Designing an antibody Fv against an archaeal DUF3194 protein

The target is a DUF3194 domain-containing protein from unclassified Candidatus Bathyarchaeota.

Target sequence (residues carry no prefix): MRKMRLTYEQLERLCEIAEEAARRYITSRIPKRRISDISISVDSMDSETLNLRVDVEVRLSPVLRYVDVEELVKGAVNAAFKTAEDYLREISCHSRQSNP

Starting Fv (heavy chain H: and light chain L:, each numbered sequentially): VH: EVQLQESGPSLVKPSQTLSLTCSVTGDSITSDDWSWIRKFPGNKLEYMGYIDSSGGTYYHPSLKSRISITRDTSKNQHYLQLSSVTTEDTATYYCANLYRDYWGEGTLVTVSA VL: DIVLTQSPATLSVTPGDSVSLSCRASQSVSFLLHWYQQKSHESPRLLIKYIDLLRSGIPSRFSGSGSGTDFTLSINSVETEDFGMYFCQQSKSLPYTFGGGTKLEIK

The two are predicted to dock like this:
């Protein structure tokens, strides 16, 4: 990722959509009735260099013993980063001199 | 450049299954989420569901018993199936990537006896 | 489902007029409110994302504002190419929903 300075509002928006993306990743693969708990937090660790921390924890119904929870969590984390990258592209295009 | 193209029959009889293909060029369908949206006569838009980069799906609750979104990553295509159609399913169907604002041209499907 | 209510349903104007289109959400959609244009026989085109971020290639006469549940798309000095349908869309909660649309037509 290239270096960017974000306003507090932009950071809050970034964290919100990253969290939503991780949540959607999990709920699209596991029926909601089989999920006991989902905990997702997204933080920026450094305002000068974008350094995003995504923590995902999920608890599943015991009947899903065949589900690789570690792989599920990794996928959710990747989805969060992908969405964050897309948002950064949108706000970067607006700040470029050759764009609107 | 990413392009999306819907294909499939333009006429389907009631009670049959509507089947559409979205062919994607210029990007891999495993790199993003891909959605189906339809527009009814009278300009009402309905979000139908998506398939994500890992093959997981989301379906609109009103359609969940009848809808299936699948993919074939080797063909770079994703598919919409809607079973037990009625005349109220007559609409223009779009495949789209809402993150990047990529839309197919849309295909009108008429459900008629 | 989050209902998006657009008003007016139809807006008849002369080129050169400035207009505002309203979109109200039944509950907060935070900043996750977007605006699309759809002309006859075309696919929807994203004009504005995240309330007020104008897409590349969209004329600067388009702008967006609002927050939470009450949003506005503004067109400063309407041009003949602007006539068509305008939809708001929320991506806060699944299922994503669209407003009923506002038709912008020539007076």
């Amino acid at each position: 990722m290239r270096k960017m300075r974000l306003t507090y509002e932009q950071l809050e928006r970034l964290c919100e959509i990253a969290e939503e993306a991780a949540r959607r990743y999990i709920t699209s693969r596991i029926p909601k009735r089989r999920i006991s708990d989902i905990s997702i937090s997204v933080d920026s660790m450094d305002s000068e260099t974008l350094n995003l921390r995504v923590d995902v924890e999920v608890r599943l119904s015991p009947v899903l013993r065949y589900v690789d929870v570690e792989e599920l969590v990794k996928g959710a984390v990747n989805a969060a980063f992908k969405t964050a990258e897309d948002y950064l592209r949108e706000i970067s295009c607006h700040s470029r001199q050759s764009n609107p | 450049e990413v392009q999306l193209q819907e294909s499939g029959p333009s006429l389907v009889k009631p009670s049959q299954t509507l089947s559409l293909t979205c062919s994607v060029t210029g990007d891999s369908i495993t790199s993003d989420d891909w959605s189906w949206i339809r527009k009814f006569p009278g300009n009402k838009l309905e979000y139908m569901g998506y398939i994500d980069s890992s093959g997981g799906t989301y379906y609109h609750p009103s359609l969940k018993s009848r809808i299936s979104i699948t993919r074939d990553t080797s063909k770079n295509q994703h598919y919409l199936q809607l079973s037990s159609v009625t005349t109220e399913d007559t609409a223009t169907y779009y495949c789209a990537n809402l993150y990047r604002d990529y839309w197919g041209e849309g295909t009108l499907v008429t459900v008629s006896a | 489902d989050i209902v998006l209510t657009q008003s007016p349903a139809t807006l008849s104007v002369t080129p050169g007029d400035s207009v505002s289109l309203s979109c109200r959400a039944s509950q907060s959609v935070s900043f996750l409110l977007h605006w699309y244009q759809q002309k006859s026989h075309e696919s929807p085109r994203l004009l504005i994302k995240y309330i007020d971020l104008l897409r590349s290639g969209i004329p600067s006469r388009f702008s967006g504002s609002g927050s939470g549940t009450d949003f506005t798309l503004s067109i400063n000095s309407v041009e003949t190419e602007d006539f068509g349908m305008y939809f708001c869309q929320q991506s806060k909660s699944l299922p994503y929903t669209f407003g009923g649309g506002t038709k912008l037509e020539i007076k």

Every structure and effect here comes from comparing computed models of the interface, and none is measured.

1. What does H:G56W/L:L32F, placing aromatic rings in CDR-H2 and CDR-L1, do to the starting design? Prediction: binding is stronger. H:G56 only grazes R29, whereas tryptophan rests against it. L:L32 just reaches I17, while phenylalanine covers E16, I17 and E20. Elsewhere, H:Y50 gains a hydrogen bond to S28, and L:Y50 meets I17 and bonds to R13 through a backbone group. Both rings plausibly fill vacant space, though their contributions cannot be separated. This mutant becomes the incumbent.

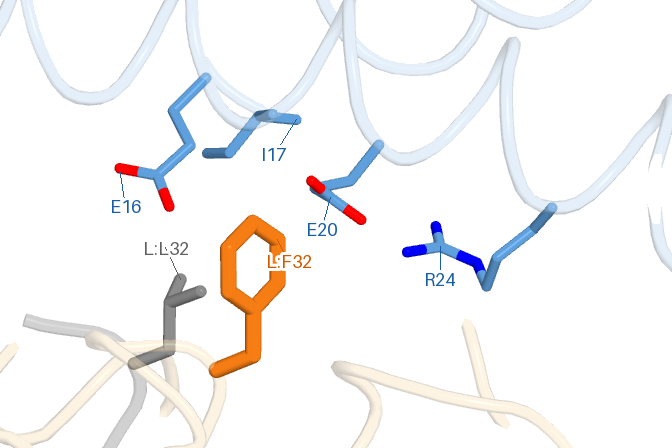
L:L32F beside E16, I17, E20 and R24, with the old side chain gray, the new one orange and target residues blue. Only one of the repeated predictions is pictured each time, with dashes for its possible hydrogen bonds; the description keeps to bonds found in a majority of the models.

2. What if H:W56G/L:F32L/L:Y96L undoes both mutations and also replaces a CDR-L3 tyrosine? Prediction: binding is far weaker. The contact with R29 fades, L:L32 keeps only I17, and L:L96 loses the tyrosine's hydrogen bond and packing with R24. The pose shifts, breaking the H:R100 salt bridge to D86 and both hydrogen bonds gained in mutant 1. The cost of L:Y96L is entangled with that of the reversions. The incumbent stays.

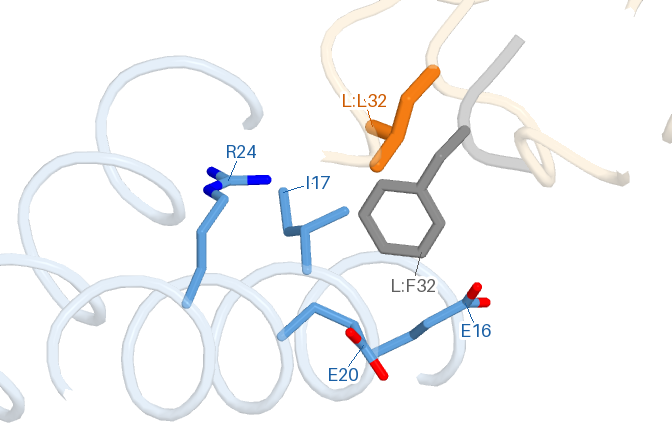
L:F32L with E16, I17, E20 and R24.

3. How does H:W56F/L:S30T/L:S91D, touching CDR-H2, CDR-L1 and CDR-L3, compare? Prediction: binding is essentially unchanged. The smaller ring still lies against R29, and threonine preserves serine's hydrogen bond to E16. L:D91 bonds to R24 through the backbone as L:S91 does, an interaction that needs no particular side chain. Each replacement appears to do its predecessor's job, and the incumbent is retained.

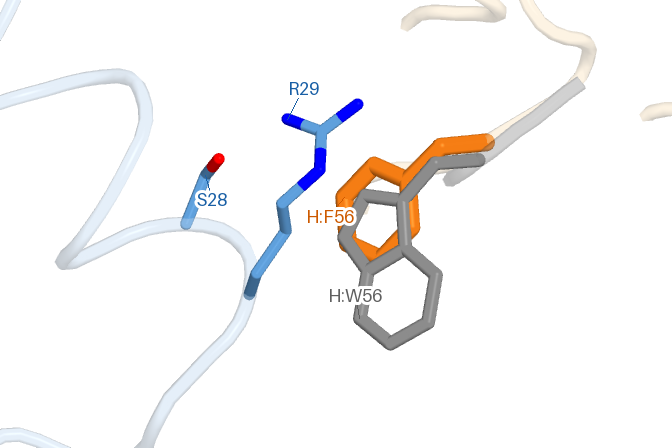
H:W56F with S28 and R29.

4. What comes of L:K49Y/L:L53Q/L:S91Q, in the framework, CDR-L2 and CDR-L3? Prediction: the mutations sharply diminish binding, and the Fv cannot be placed reliably on the target. In the incumbent, L:K49 lies against E90, L:L53 nestles among Y87, E90, I91 and H94, and the L:S91 backbone bonds to R24. Losing a positive charge near E90 and putting a polar amide on a largely hydrophobic patch are both plausible causes. None of the three is kept.

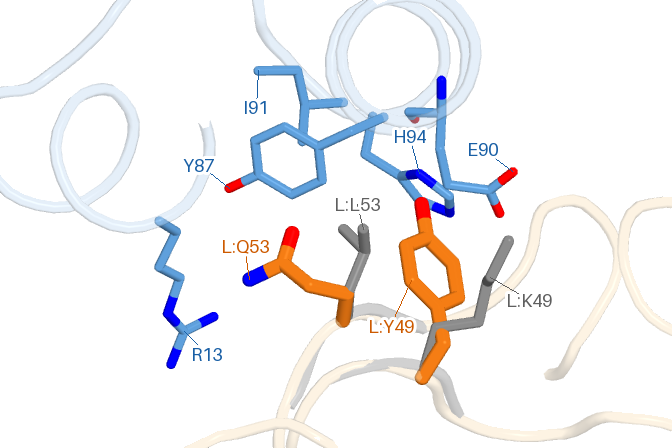
L:L53Q/L:K49Y laid onto the incumbent's pose, near R13, Y87, E90, I91 and H94.

5. What happens when H:D32Q/H:D33W/L:F31E moves acidic charge from CDR-H1 to CDR-L1? Prediction: binding is much weaker, with no dependable pose. H:D32Q removes a salt bridge to K82, and H:D33W adds bulk at a position without a consistent target contact. L:F31E replaces a ring spanning R13, E16 and I17 with a carboxylate, which might suit R13 but could repel E16 and cover I17 poorly. The blame cannot be apportioned, and the incumbent stands.

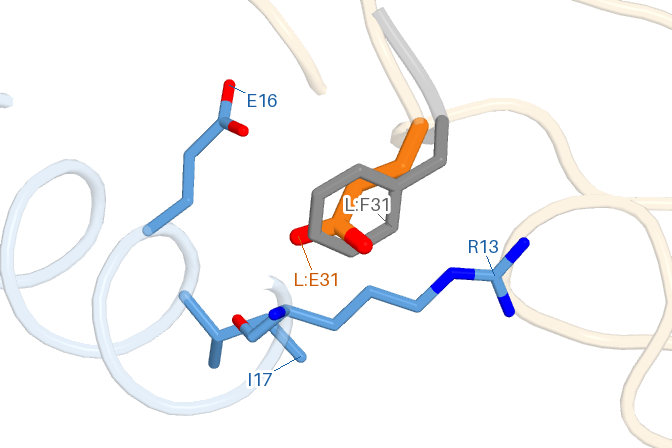
L:F31E superimposed on the incumbent's pose, with R13, E16 and I17.

6. How does the Fv respond to H:D32T/H:Y50V/L:L54F, in CDR-H1, CDR-H2 and CDR-L2? Prediction: binding is far weaker, and the modelled arrangement becomes uncertain. Threonine cannot reproduce the H:D32 salt bridge to K82, nor valine the H:Y50 hydrogen bond to S28. L:L54 bonds to H94 through the backbone, so a ring there might act by disturbing the loop. H:D32 is lost in both this mutant and mutant 5, which suggests its importance without isolating it. The mutant is discarded.

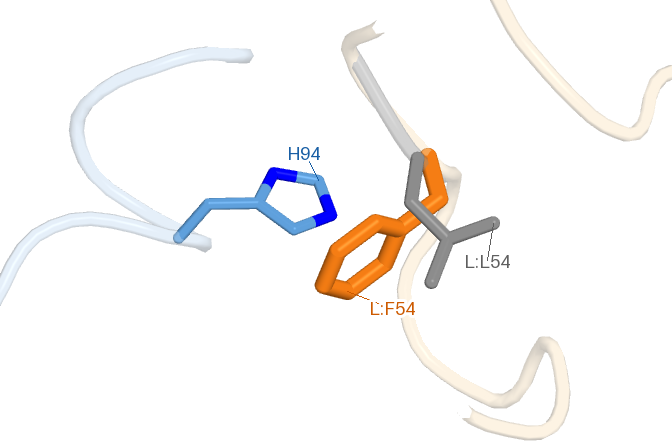
L:L54F placed on the incumbent's pose, beside H94.

7. What does L:F31L do alone in CDR-L1? Prediction: binding is about the same. Leucine covers R13, E16 and I17 just as phenylalanine does, so an aromatic ring seems unnecessary. Other contacts rearrange: H:D33 gains a salt bridge to K82 and L:Y50 a hydrogen bond to D86, while H:Y50 lets go of S28, H:R100 of D86 and L:F32 of E16. These exchanges apparently balance, and the incumbent keeps its place.

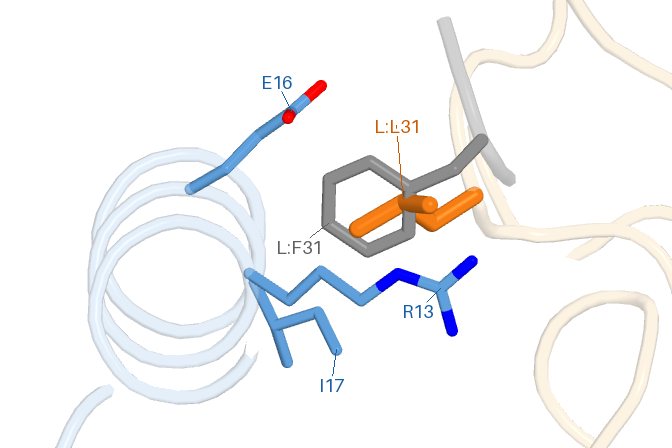
L:F31L with R13, E16 and I17.

8. What is the effect of H:Y50R/L:K49T/L:L53Q, in CDR-H2, the framework and CDR-L2? Prediction: binding is greatly diminished, and no trustworthy pose emerges. Arginine replaces the tyrosine bonded to S28, bringing positive charge toward a helix that already carries R24 and R29. As in mutant 4, the lysine beside E90 disappears and glutamine replaces the leucine against Y87 and I91. That repetition casts suspicion on both light-chain positions without separating them. Nothing is carried forward.

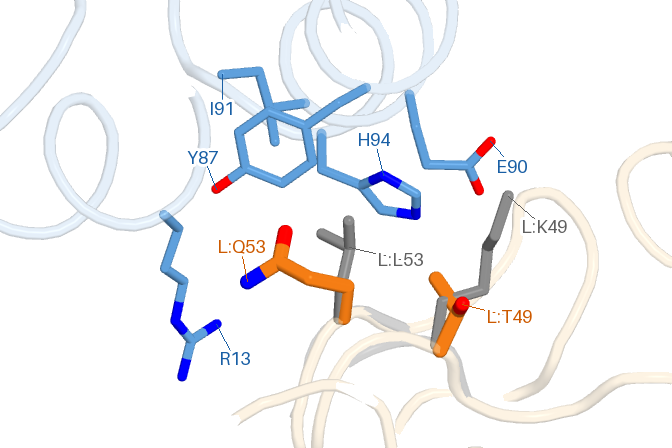
L:L53Q/L:K49T overlaid on the incumbent's pose, near R13, Y87, E90, I91 and H94.

9. What does adding a hydroxyl with L:F32Y do in CDR-L1? Prediction: binding is weaker. Tyrosine keeps the ring's contacts with E16, I17 and E20 and even adds a hydrogen bond to the E16 backbone, so the contacts do not explain the loss. Perhaps taking the hydroxyl out of water costs more than the bond returns. Phenylalanine stays.

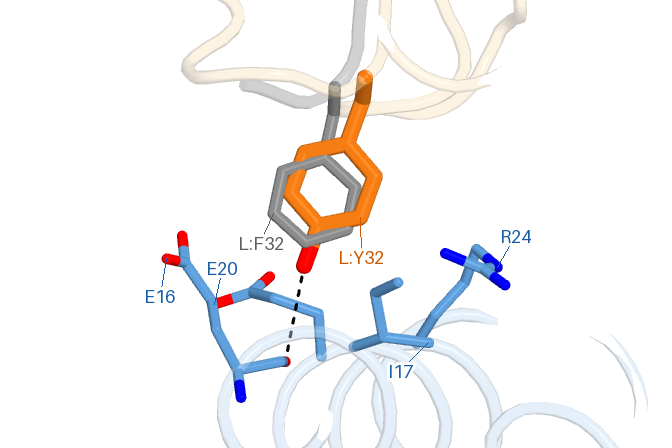
L:F32Y with E16, I17, E20 and R24.

10. How does H:R100H/L:Y50W/L:L53K, in CDR-H3 and CDR-L2, fare? Prediction: binding is far weaker, with the Fv's position unresolved. H:R100 forms a salt bridge with D86, despite sitting near the like-charged R89, and a mostly neutral histidine is unlikely to preserve it. Tryptophan may crowd the space L:Y50 occupies against I17 and Y87, while L:K53 brings charge to the patch around Y87 and I91. Any of these could be responsible. The incumbent remains.

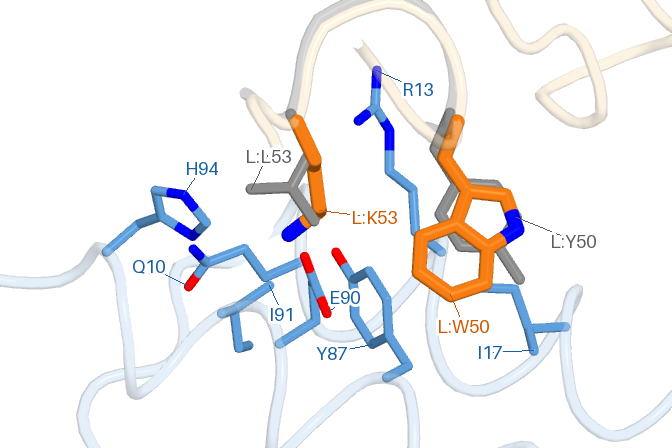
L:Y50W/L:L53K set onto the incumbent's pose, with R13, I17, Y87, E90, I91 and H94 among the residues drawn.

11. What follows from H:Y58V/L:F31L/L:L53I, with aliphatic replacements in CDR-H2, CDR-L1 and CDR-L2? Prediction: together they boost binding. H:V58 gives up the tyrosine's contact with S28, L:L31 retains R13, E16 and I17, and L:I53 holds Y87, E90 and I91 but leaves H94. H:Y99 gains a hydrogen bond to T83, and L:K49 a salt bridge to E90. As in mutant 7, L:Y50 bonds to D86, while H:Y50 releases S28, H:R100 releases D86 and L:F32 releases E16. Since L:F31L alone is neutral, the gain probably requires at least one of the other mutations. All three enter the new incumbent.

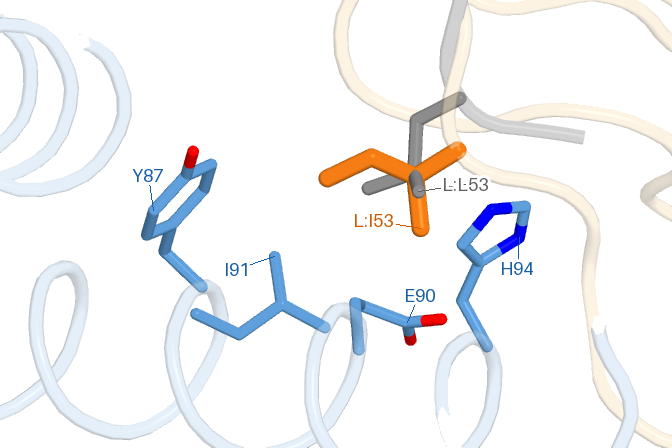
L:L53I with Y87, E90, I91 and H94.

12. What does H:Y99M, exchanging a ring for a flexible chain in CDR-H3, bring about? Prediction: binding is stronger. Methionine lies against K82 and D86 as tyrosine does, but forfeits the hydrogen bond to T83. The contacts alone do not account for the gain, although a pliable nonpolar chain may fit this stretch of helix more comfortably. This mutant takes over as the incumbent.

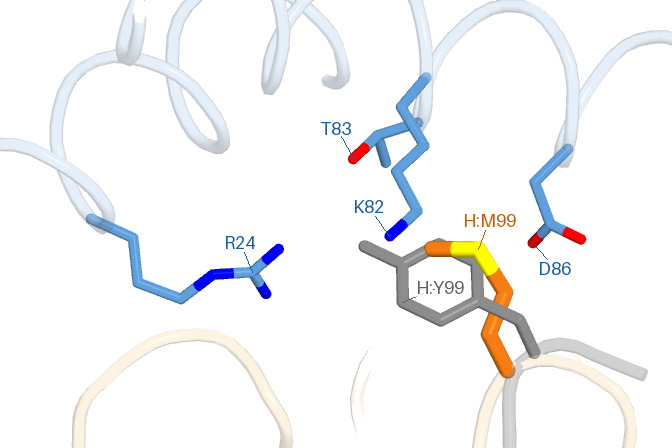
H:Y99M with R24, K82, T83 and D86.

13. What does removing a hydroxyl with L:Y50F do in CDR-L2? Prediction: it diminishes binding. The ring still sits against I17 and Y87, linking the two target helices, but the hydrogen bond to D86 is gone. That bond is the likely reason. Set beside mutants 9 and 12, this suggests that a hydroxyl's worth depends on its partner and surroundings. Tyrosine is kept.

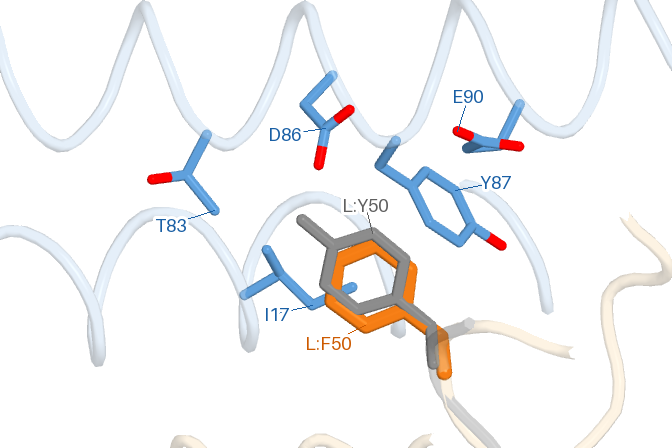
L:Y50F with I17, T83, D86, Y87 and E90.

14. How does L:R55F, also in CDR-L2, compare with the incumbent? Prediction: binding is weaker. Phenylalanine still touches E90 but cannot form arginine's salt bridge. H:M99 and L:Y50 also lose their contacts with D86, and L:I53 loses I91, which suggests that the charge pair helps seat its neighbors. Arginine stays.

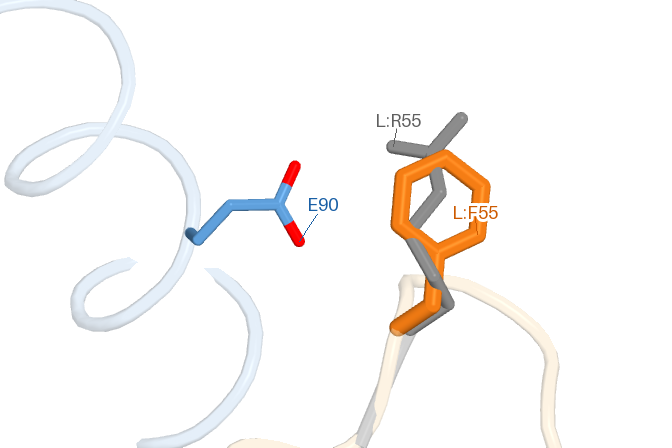
L:R55F beside E90.

15. What if L:Y50K puts a positive charge in CDR-L2 near D86? Prediction: binding is far weaker, and the model finds no convincing placement. Lysine could in principle pair with D86, but it lacks the broad ring that meets I17 and Y87. Because phenylalanine costs less here, the ring probably matters in addition to the hydroxyl. The incumbent is unchanged.

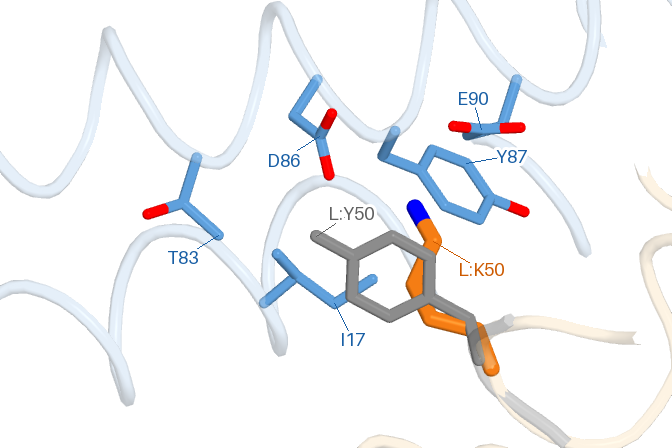
L:Y50K laid onto the incumbent's pose, with I17, T83, D86, Y87 and E90.

16. What results from H:M99K/L:S56D, adding charges to CDR-H3 and CDR-L2? Prediction: the pair greatly diminishes binding. H:K99 merely brushes D86 and E90, abandoning methionine's close fit against K82 and D86. L:D56 trades serine's contact with C93 for a hydrogen bond to Q97. Both H:D32 and H:D33 lose their salt bridges to K82, perhaps because the new lysine repels K82, though neither mutation is tested alone. The incumbent holds.

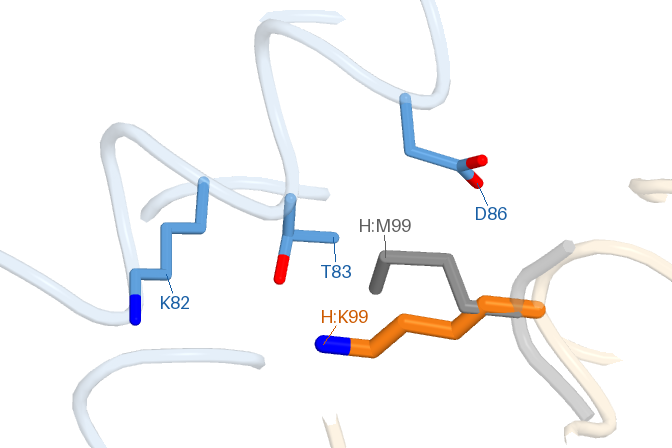
H:M99K with K82, T83 and D86.

The best design overall is mutant 12, carrying H:G56W/H:Y58V/H:Y99M/L:F31L/L:L32F/L:L53I. Its predicted binding is much stronger than the starting design's, and its interface is modelled with confidence.

Final Fv: VH: EVQLQESGPSLVKPSQTLSLTCSVTGDSITSDDWSWIRKFPGNKLEYMGYIDSSGWTVYHPSLKSRISITRDTSKNQHYLQLSSVTTEDTATYYCANLMRDYWGEGTLVTVSA VL: DIVLTQSPATLSVTPGDSVSLSCRASQSVSLFLHWYQQKSHESPRLLIKYIDILRSGIPSRFSGSGSGTDFTLSINSVETEDFGMYFCQQSKSLPYTFGGGTKLEIK

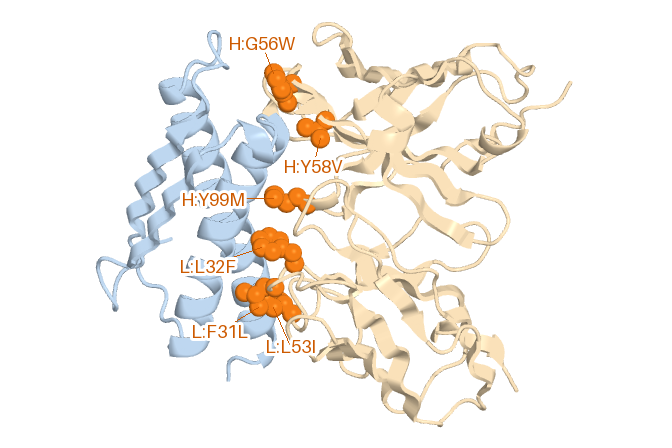
The final complex, with the target pale blue, the binder pale orange and side chains that differ from the start as orange spheres.

What does this target want from a binder? The predictions favor nonpolar cover for its two helices, surrounded by matching charges. Around I17, they favor leucine or phenylalanine at L:31 and phenylalanine at L:32. L:50 is best as tyrosine, with its ring against I17 and Y87 and its hydroxyl at D86. An aliphatic L:53 suits Y87 and I91, methionine at H:99 suits the stretch by K82 and D86, and an aromatic H:56 suits R29.

Among the charges, L:R55 at E90 has the most direct support. The best model also pairs L:K49 with D86 and E90, and H:D32 and H:D33 with K82, and it sets L:Y96 against R24, though these positions change only alongside others.

The predictions argue against tyrosine at L:32, against losing the ring or hydroxyl at L:50, and against removing the charge at L:55. With less certainty, they disfavor polar or charged side chains at L:53, an acid at L:31 and lysine at H:99.